# Shaping a nanobody interface against ParE

The target is the bacterial plasmid stabilization protein ParE: MSFPYTFSPAVQADIARILETSEEEFGPAARLRYAALINTALSDIAANPYRVESRAWPELGRGARSWHLQLSRERARTPTGMVSQPRHIIFYRIEAGVVIIERVLHERQDLRRKFAR

The starting binder is a nanobody (VHH): DVQLVESGGGLVQAGGSLRLSCAASGFTSRLDIYYWGRQAPGKGREWVSDISLFVGTTYYASSVKGRFTISRDNAKNTLYLQMNNLKPEDTALYYCVKRVKLSSGWIEVWGQGTQVTVSS

Predicted structure:
Amino acid sequence: MSFPYTFSPAVQADIARILETSEEEFGPAARLRYAALINTALSDIAANPYRVESRAWPELGRGARSWHLQLSRERARTPTGMVSQPRHIIFYRIEAGVVIIERVLHERQDLRRKFAR
Amino acid sequence: DVQLVESGGGLVQAGGSLRLSCAASGFTSRLDIYYWGRQAPGKGREWVSDISLFVGTTYYASSVKGRFTISRDNAKNTLYLQMNNLKPEDTALYYCVKRVKLSSGWIEVWGQGTQVTVSS
Repeated sequence: MSFPYTFSPAVQADIARILETSEEEFGPAARLRYAALINTALSDIAANPYRVESRAWPELGRGARSWHLQLSRERARTPTGMVSQPRHIIFYRIEAGVVIIERVLHERQDLRRKFAR
Repeated sequence: DVQLVESGGGLVQAGGSLRLSCAASGFTSRLDIYYWGRQAPGKGREWVSDISLFVGTTYYASSVKGRFTISRDNAKNTLYLQMNNLKPEDTALYYCVKRVKLSSGWIEVWGQGTQVTVSS
């Protein structure tokens, strides 16, 4: 892969919660589809974190960007299908040549509360 | 290019225990998805358990929850399934399964399996 990346403790909790909710509501096949989607999106970001489809967020800090999971949907097909309408966004930043995966948030969450100091 | 080798199956009496291993050859990623499946005689394949390599969360089919424990050893590139309090209905060929990313999506690669037979 192109860029090294690390995960914040917050993003680890975000992903765990999303996958647990998916399992509880829709069962293991759905959870595994969503996991494949997140993994595909992480690979897409690592390959080129500056893709034109990504969004810059200068108000969230230097190098802050986001990647909506919908953008990886088609490449994330599994034997049981794909996630039909992903609602989450990966927030990341690039620092010293490393991608730092900061959060995975629902598209309707208030970003200022999630990134406030 | 990826190969999965299961081991640790055998014949055991009901109430007994076995520990299955799945050795993966080739390189791995902490984003890889691995799980245990099984196929009982005359039945279709069934998901049994998986572990999130990203955050370490474990998941189990309801029929095995509380009796089976999945774990991994990243240094040995090995996935484990500890099976306790085995029942005759656990008799099956147990498979390690890896989801592999292709350009068009994810596919599954299955090992040859290891037989578990639980006698009453």

Residues are numbered sequentially along each chain, not by an antibody scheme. All structures here are computed, and every verdict on binding is a prediction drawn from them, not a measurement.

## The site

The site is mostly helical. Target Phe7, on a strand, joins helical Gln12 and Ile15 to meet the binder's CDR2. Target Arg31 forms a salt bridge with binder Asp50, and target Asn39 hydrogen-bonds to the CDR1 backbone. CDR3 reaches from target Ala36 and Thr40 to the loop spanning Arg77 to Pro79.

Each step alters the template, meaning the best design so far, and is judged against it.

## Step 1: Arg30Tyr and Gly105Gln

Binder Arg30, in CDR1, rests against target Phe7, while Gly105 in CDR3 only brushes target Arg75 and Arg77. With Arg30Tyr and Gly105Gln, predicted binding holds about level, and the template stays.

Tyr30 makes no lasting contact, and Gln105 leans on target Arg77. The loss and gain may offset each other, or both may be minor.

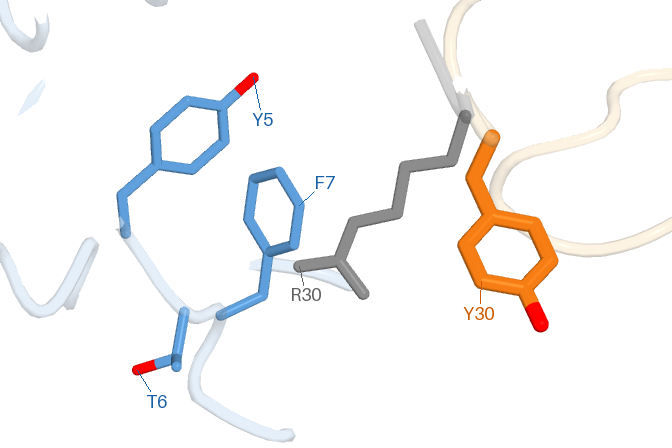
Arg30Tyr near target Tyr5, Thr6 and Phe7, with the old side chain gray, the new one orange and target residues blue. Throughout, dashed lines are the polar contacts of just the one model drawn; a bond that most other predictions lack is treated as absent in the text.

## Step 2: Thr57Leu and Lys101Leu

Thr57 in CDR2 grazes target Ala16 and Glu20. Lys101 in CDR3 lies against target Thr40 and hydrogen-bonds to the backbone of target Arg75. Relative to the template, Thr57Leu and Lys101Leu make a better predicted binder, and both are carried forward.

Leu57 settles onto target Ala16, while Leu101 keeps the Thr40 contact without the hydrogen bond. Elsewhere, binder Arg30 bonds to the backbone of target Tyr5, and binder Leu31 and Asp50 reach target Ser43 and Leu32, respectively. Improved packing plausibly outweighs the lost bond, though neither leucine can be credited alone.

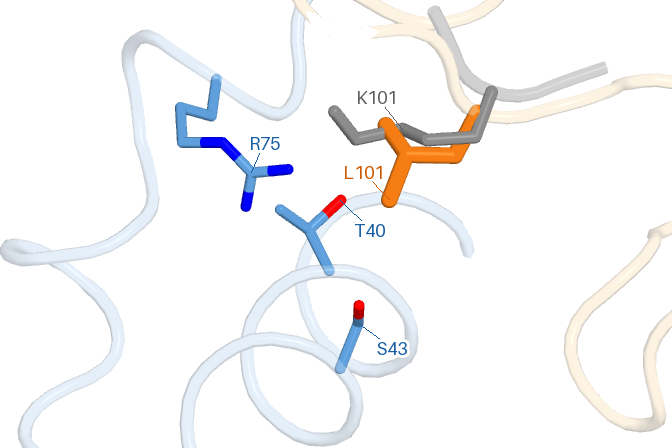
Lys101Leu beside target Thr40, Ser43 and Arg75.

## Step 3: Leu57Met and Tyr59Arg

In CDR2, Leu57 covers target Ala16 and Tyr59 lies against target Arg31. Following Leu57Met and Tyr59Arg, the modelled complex shows greatly impaired binding, so neither is kept.

The binder adopts a different pose. Met57 meets target Tyr5, Leu42 and Ser43, while Arg59 touches Tyr5 and bonds to the backbone of target Phe3. A positive charge beside target Arg31 may make the original arrangement unfavorable.

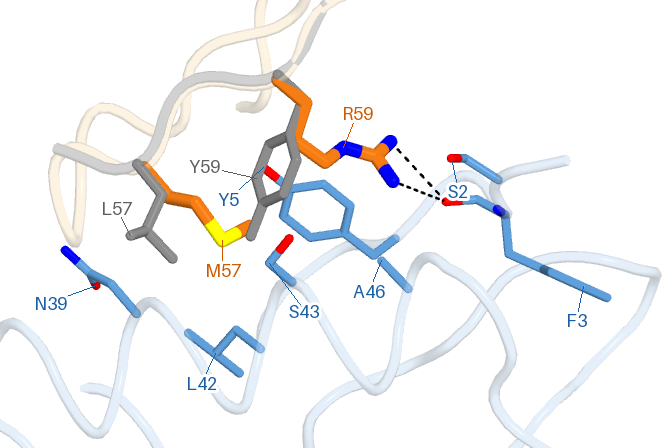
Tyr59Arg and Leu57Met, with the old binder laid onto the new pose, near target Phe3, Tyr5, Leu42 and Ser43.

## Step 4: Phe54Leu and Val55Leu

Phe54 in CDR2 contacts target Phe7, Ile15 and Leu42, and its neighbor Val55 contacts target Gln12. Phe54Leu with Val55Leu is expected to improve binding, and the pair enters the template.

Leu54 retains only Phe7, but Leu55 spreads across target Phe7, Gln12 and Ile15. Binder Leu31 loses target Leu42, and binder Ile33 loses target Ala36. Shifting bulk from position 54 to 55 may fit this largely nonpolar patch well enough to repay those losses.

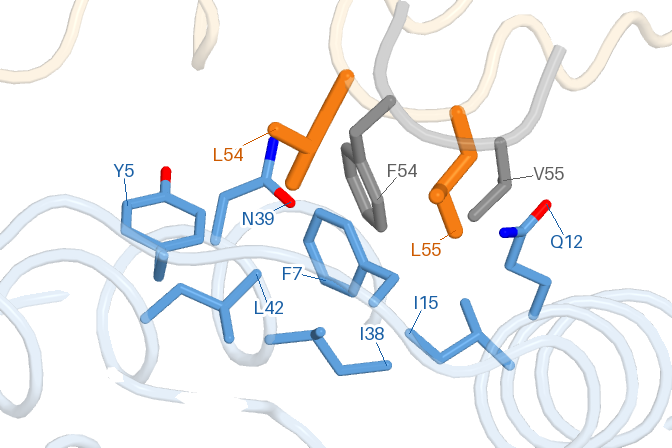
Phe54Leu and Val55Leu among target Phe7, Gln12, Ile15 and Leu42.

## Step 5: Arg30Phe and Leu31Phe

In CDR1, Arg30 now rests on target Tyr5. Leu31 touches target Asn39 and Ser43, and its backbone bonds to Asn39. The binding outlook for Arg30Phe with Leu31Phe is predicted to be strongly negative, and the template stands.

Phe30 scarcely reaches Tyr5, whereas Phe31 keeps the leucine's contacts and adds target Met1, Tyr5 and Leu42. These contacts do not explain so large a decline, a reminder that touching more residues need not mean fitting better.

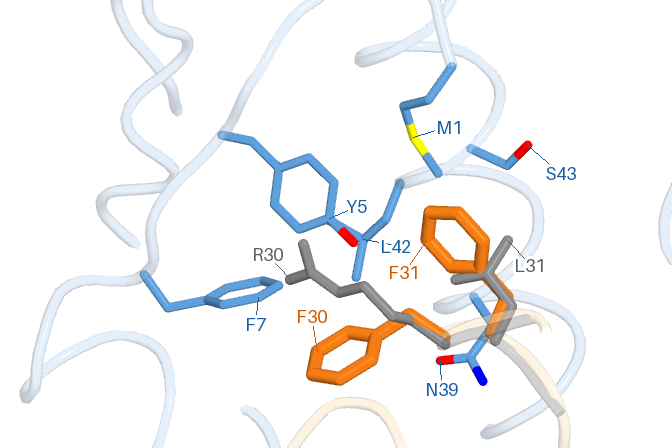
Leu31Phe and Arg30Phe near target Met1, Tyr5, Asn39, Leu42 and Ser43.

## Step 6: Tyr59Thr and Trp106Val

Binder Tyr59 flanks target Arg31. Trp106 in CDR3 nestles among target Ala36, Asn39, Ala76, Arg77 and Thr78, hydrogen-bonding to Thr40 and the Ala36 backbone and pairing its own backbone with that of Arg77. Summed up briefly, the prediction for Tyr59Thr with Trp106Val is far worse. Both are dropped.

No reliable bound arrangement emerges. Small branched side chains probably cannot fill the space left by the aromatic rings, although this step cannot divide the blame.

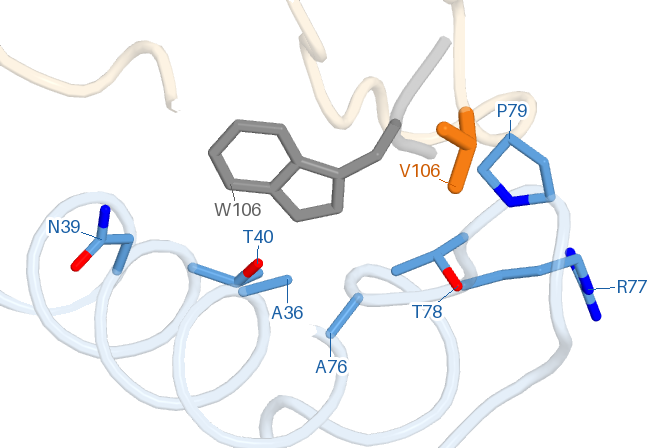
Trp106Val laid onto the earlier design's pose, amid target Ala36, Asn39, Thr40 and Ala76 to Pro79.

## Step 7: Ser52Asn and Glu108Asp

Ser52 in CDR2 has no stable partner on the target, and Glu108 in CDR3 touches target Pro79. For Ser52Asn and Glu108Asp, the computed consequence is that binding roughly holds. The template is unchanged.

Asn52 skims target Leu19, and Asp108 still reaches Pro79, suggesting that the shorter acid suffices here. Binder Ile33 regains target Ala36, while binder Leu55 and Leu101 slip off target Phe7 and Thr40, respectively.

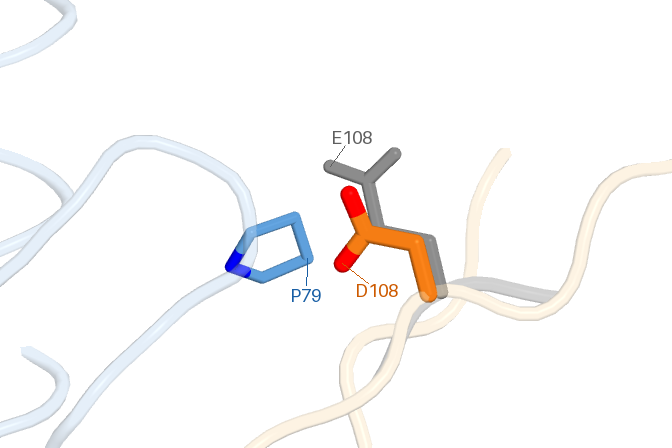
Glu108Asp beside target Pro79.

## Step 8: Leu57Gln and Arg99Glu

Binder Leu57 sits on target Ala16, and Arg99 in CDR3 lightly touches target Leu32, Thr78 and Thr80. Compared with the template, Leu57Gln and Arg99Glu give a much poorer predicted binder and are set aside.

Gln57 still meets Ala16, and Glu99 has no persistent contact, so contacts say little about the size of the drop. Reversing the charge at 99 may be costly in a binder that already presents Asp50 and Glu108, but that is conjecture.

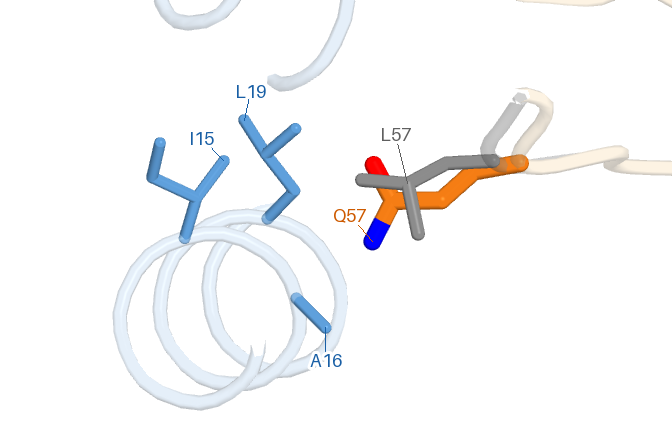
Leu57Gln near target Ile15, Ala16 and Leu19.

## Step 9: Leu57Tyr and Gly105Gln

Binder Leu57 contacts target Ala16, and binder Gly105 lies at the fringe of target Arg75 and Arg77. After Leu57Tyr and Gly105Gln, the complex shows weaker computed binding, and the template remains.

Tyr57 keeps Ala16 and adds a hydrogen bond to the backbone of target Gln12, while Gln105 stays peripheral. Since Gly105Gln belongs to the neutral pair in step 1, suspicion falls on the tyrosine, whose ring may be too bulky against this helix.

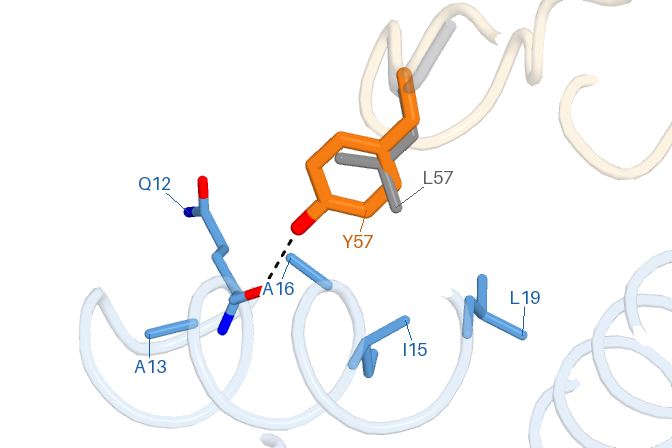
Leu57Tyr alongside target Gln12, Ile15, Ala16 and Leu19.

## Step 10: Asp50Leu and Leu57Met

Asp50 in CDR2 forms the salt bridge with target Arg31 and touches target Leu32, while binder Leu57 covers target Ala16. Asp50Leu with Leu57Met is expected to weaken binding severely, and neither is retained.

The binder can no longer be placed with confidence. Leucine cannot balance the charge of Arg31, which is a likely cause. However, Leu57Met also appears in the steep decline of step 3 and may contribute.

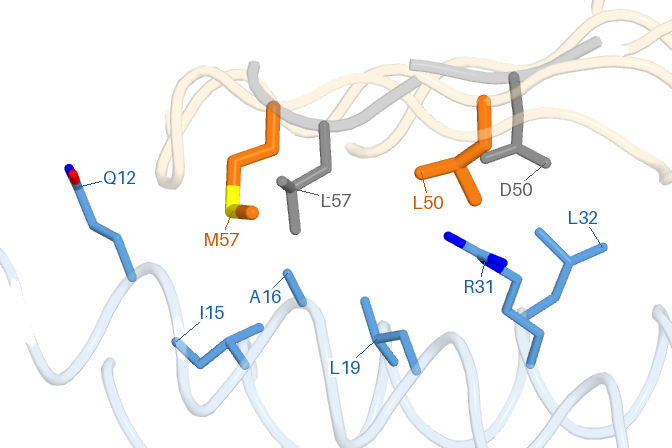
Leu57Met and Asp50Leu with target Ala16, Leu19, Arg31 and Leu32.

## Step 11: Leu54Phe and Leu55Thr

Binder Leu54 and Leu55 share target Phe7, and Leu55 also meets target Gln12 and Ile15. For Leu54Phe with Leu55Thr, the predicted outlook is negative, so the leucines stay.

Phe54 touches target Phe7 and Leu42, and binder Leu31 also recovers Leu42. Thr55 contacts target Gln12, Ile15 and Ala16 but misses Phe7. As in step 4, a ring followed by a small branched residue seems to suit this patch less well than paired leucines.

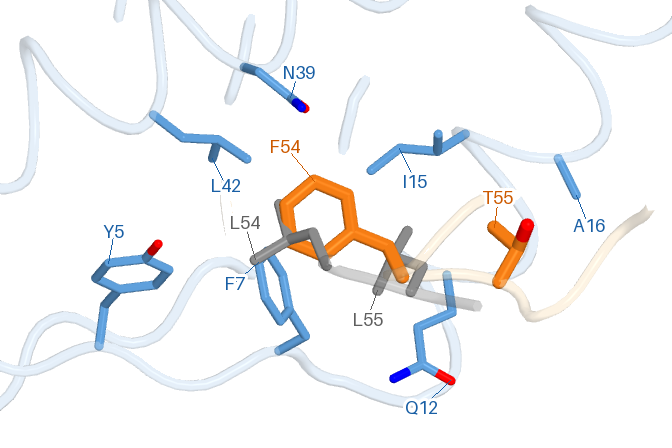
Leu54Phe and Leu55Thr among target Phe7, Gln12, Ile15, Ala16 and Leu42.

## Step 12: Leu57Asn and Arg99Ser

Binder Leu57 rests on target Ala16, and binder Arg99 grazes target Leu32, Thr78 and Thr80. In a word, the prediction for Leu57Asn with Arg99Ser is neutral, and the template is kept.

Asn57 hardly reaches Ala16, Ser99 has no steady partner, and binder Ile33 picks up target Ala36. Neither original side chain appears indispensable. This makes glutamate at 99 the likelier culprit in step 8, without proving it.

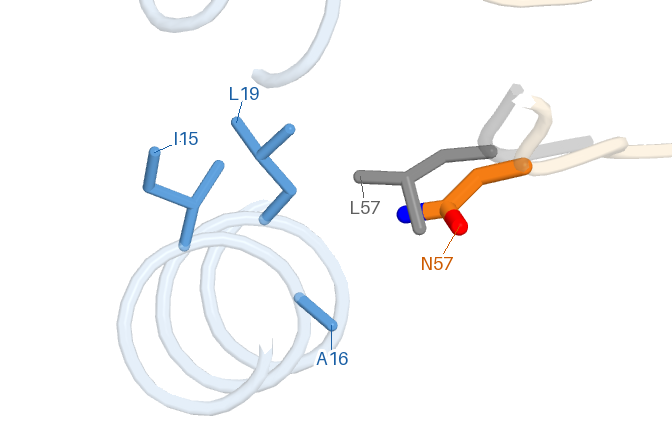
Leu57Asn near target Ile15, Ala16 and Leu19.

## Step 13: Arg99Leu and Val100Met

In CDR3, Arg99 makes only glancing contact with target Leu32, Thr78 and Thr80, and Val100 makes none that lasts. Relative to the template, Arg99Leu and Val100Met yield a better predicted binder, and both are adopted.

Neither new side chain steadily touches the target, and binder Leu31 loses target Ser43. The contacts therefore do not explain the gain, which might come indirectly from the shape or internal packing of CDR3.

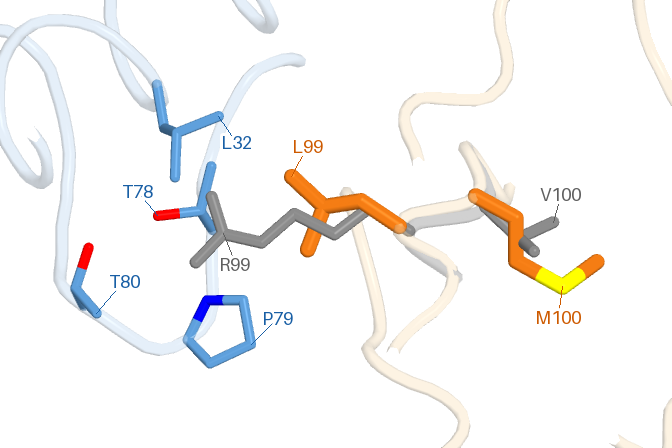
Arg99Leu and Val100Met with target Leu32, Thr78, Pro79 and Thr80.

## Step 14: Leu31Tyr and Asp50Glu

Binder Leu31 holds target Asn39 through packing and a backbone hydrogen bond. Binder Asp50 pairs with target Arg31 and touches target Leu32. Following Leu31Tyr and Asp50Glu, modelled binding is essentially unchanged, and the template stays.

Tyr31 preserves the Asn39 interactions, hydrogen-bonds to target Tyr5 and reaches target Leu42 and Ser43. Glu50 keeps the salt bridge, leaving Leu32 to binder Ile33 and Leu99. Retaining the charge and the backbone bond may be what matters. Evidently a ring can be accommodated at 31, so bulk there is unlikely to explain step 5 by itself.

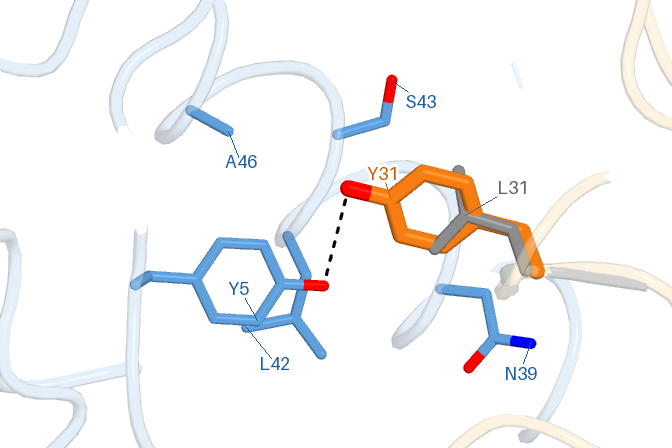
Leu31Tyr among target Tyr5, Asn39, Leu42 and Ser43.

## Step 15: Leu101Pro and Glu108Asp

In CDR3, Leu101 lies against target Thr40 and Glu108 against target Pro79. The predicted consequence of Leu101Pro and Glu108Asp is that binding worsens, so neither is taken up.

Asp108 keeps Pro79, but Pro101 loses Thr40, and binder Trp106 loses its bond to the backbone of target Ala36. Because Glu108Asp is tolerated in step 7, proline is the likelier cause. Its ring restricts the backbone and may distort the loop that positions Trp106.

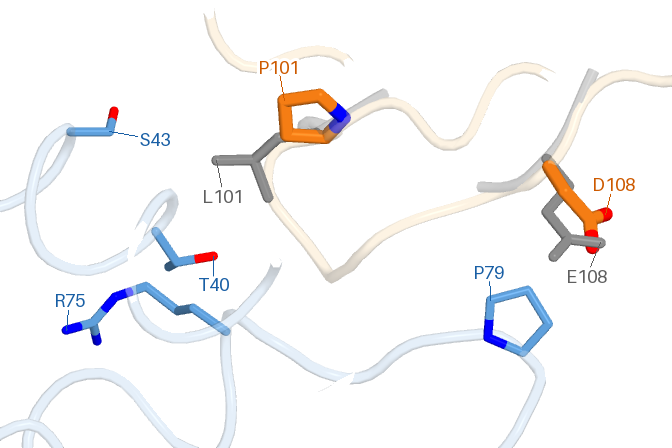
Leu101Pro and Glu108Asp with target Thr40, Ser43, Arg75 and Pro79.

## Step 16: Ile33Tyr and Trp106Thr

Ile33 in CDR1 touches target Ala35. Binder Trp106 spans target Ala36, Asn39, Thr40 and Ala76 to Thr78. Ile33Tyr with Trp106Thr is expected to weaken binding greatly, and the pair is discarded.

Tyr33 contacts target Leu32 and Ala35 and hydrogen-bonds to target Arg31, while binder Leu31 regains target Leu42 and Ser43. Thr106 keeps only the backbone pairing with target Arg77. Read alongside step 6, this suggests that the tryptophan's broad, hydrogen-bonding ring is hard to replace.

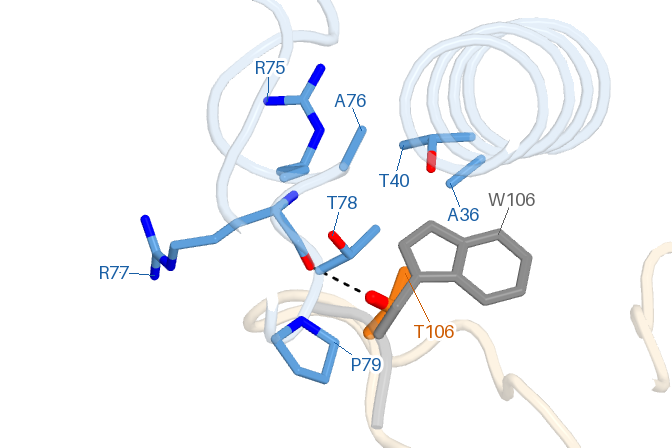
Trp106Thr amid target Ala36, Thr40 and Arg75 to Pro79.

## Step 17: Met100Gln and Ser104Asn

Neither Met100 nor Ser104, both in CDR3, has a consistent target contact. The computed outlook for Met100Gln with Ser104Asn is about neutral, leaving the template in place.

Gln100 remains unengaged, Asn104 just brushes target Arg75, and binder Leu101 loses target Thr40. These positions probably tolerate polar replacements because they lie outside the core of the interface.

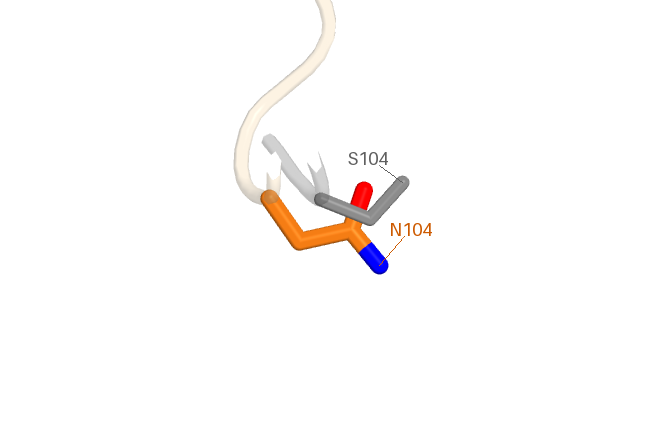
Ser104Asn, with no target residue close enough to be drawn.

## Step 18: Leu57Tyr and Gly105Trp

Binder Leu57 covers target Ala16, and binder Gly105 skims target Arg75 and Arg77. Put in a word, predicted binding with Leu57Tyr and Gly105Trp is worse, and the template stands.

Tyr57 touches target Ile15 and Ala16 and again bonds to the Gln12 backbone. Trp105 gains no firm contact despite its size, and binder Leu101 loses target Thr40. The echo of step 9 points toward a poor fit for tyrosine, though position 105 changes both times.

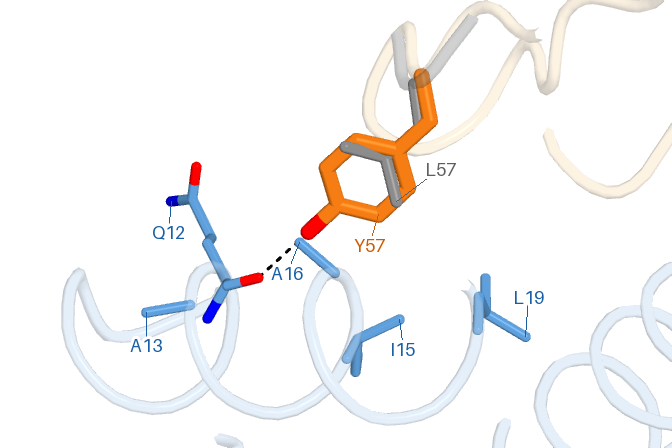
Leu57Tyr beside target Gln12, Ala13, Ile15, Ala16 and Leu19.

## The resulting design

The best design is the template established in step 13, carrying Phe54Leu, Val55Leu, Thr57Leu, Arg99Leu, Val100Met and Lys101Leu. It is predicted to bind far better than the start, with a confidently modelled interface.

Its sequence is: DVQLVESGGGLVQAGGSLRLSCAASGFTSRLDIYYWGRQAPGKGREWVSDISLLLGLTYYASSVKGRFTISRDNAKNTLYLQMNNLKPEDTALYYCVKLMLLSSGWIEVWGQGTQVTVSS

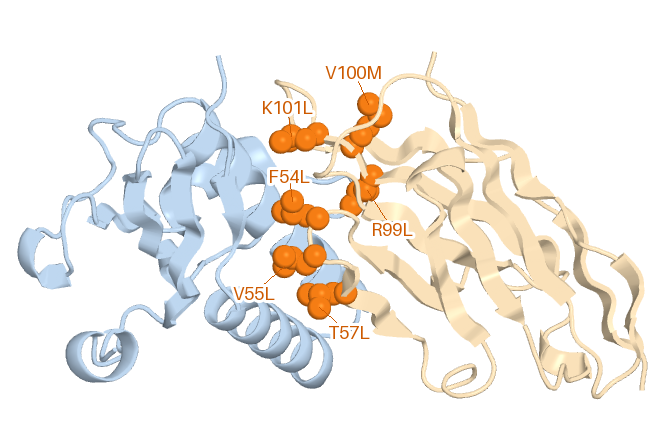
The whole final complex, with the target pale blue, the binder pale orange and side chains that differ from the start as orange spheres.

## What ParE wants from a binder

Because the changes come in pairs, preferences at single positions are inferences. The predictions favor tryptophan at binder position 106, bridging the target's Ala36 to Thr40 stretch and its Arg77 loop. They also favor an acid at 50, either aspartate or glutamate, facing target Arg31 with binder Tyr59 alongside. The backbone of binder residue 31 bonds to target Asn39, and framework Trp47, never varied, rests on target Pro28.

Around these anchors, the predictions favor medium-sized aliphatic side chains: leucines at 54 and 55 over target Phe7, Gln12 and Ile15, at 57 over target Ala16, and at 101 against target Thr40. Leucine at 99 with methionine at 100 is favored without steady contact, while positions 52, 100 and 104 appear permissive.

The changes to avoid, on these predictions, are shrinking Trp106, removing the charge at 50, and replacing Tyr59 with arginine or threonine. Tyrosine or methionine at 57, glutamine at 57 with glutamate at 99, proline at 101, and paired phenylalanines at 30 and 31 also accompany weaker predicted binding, sometimes despite added contacts.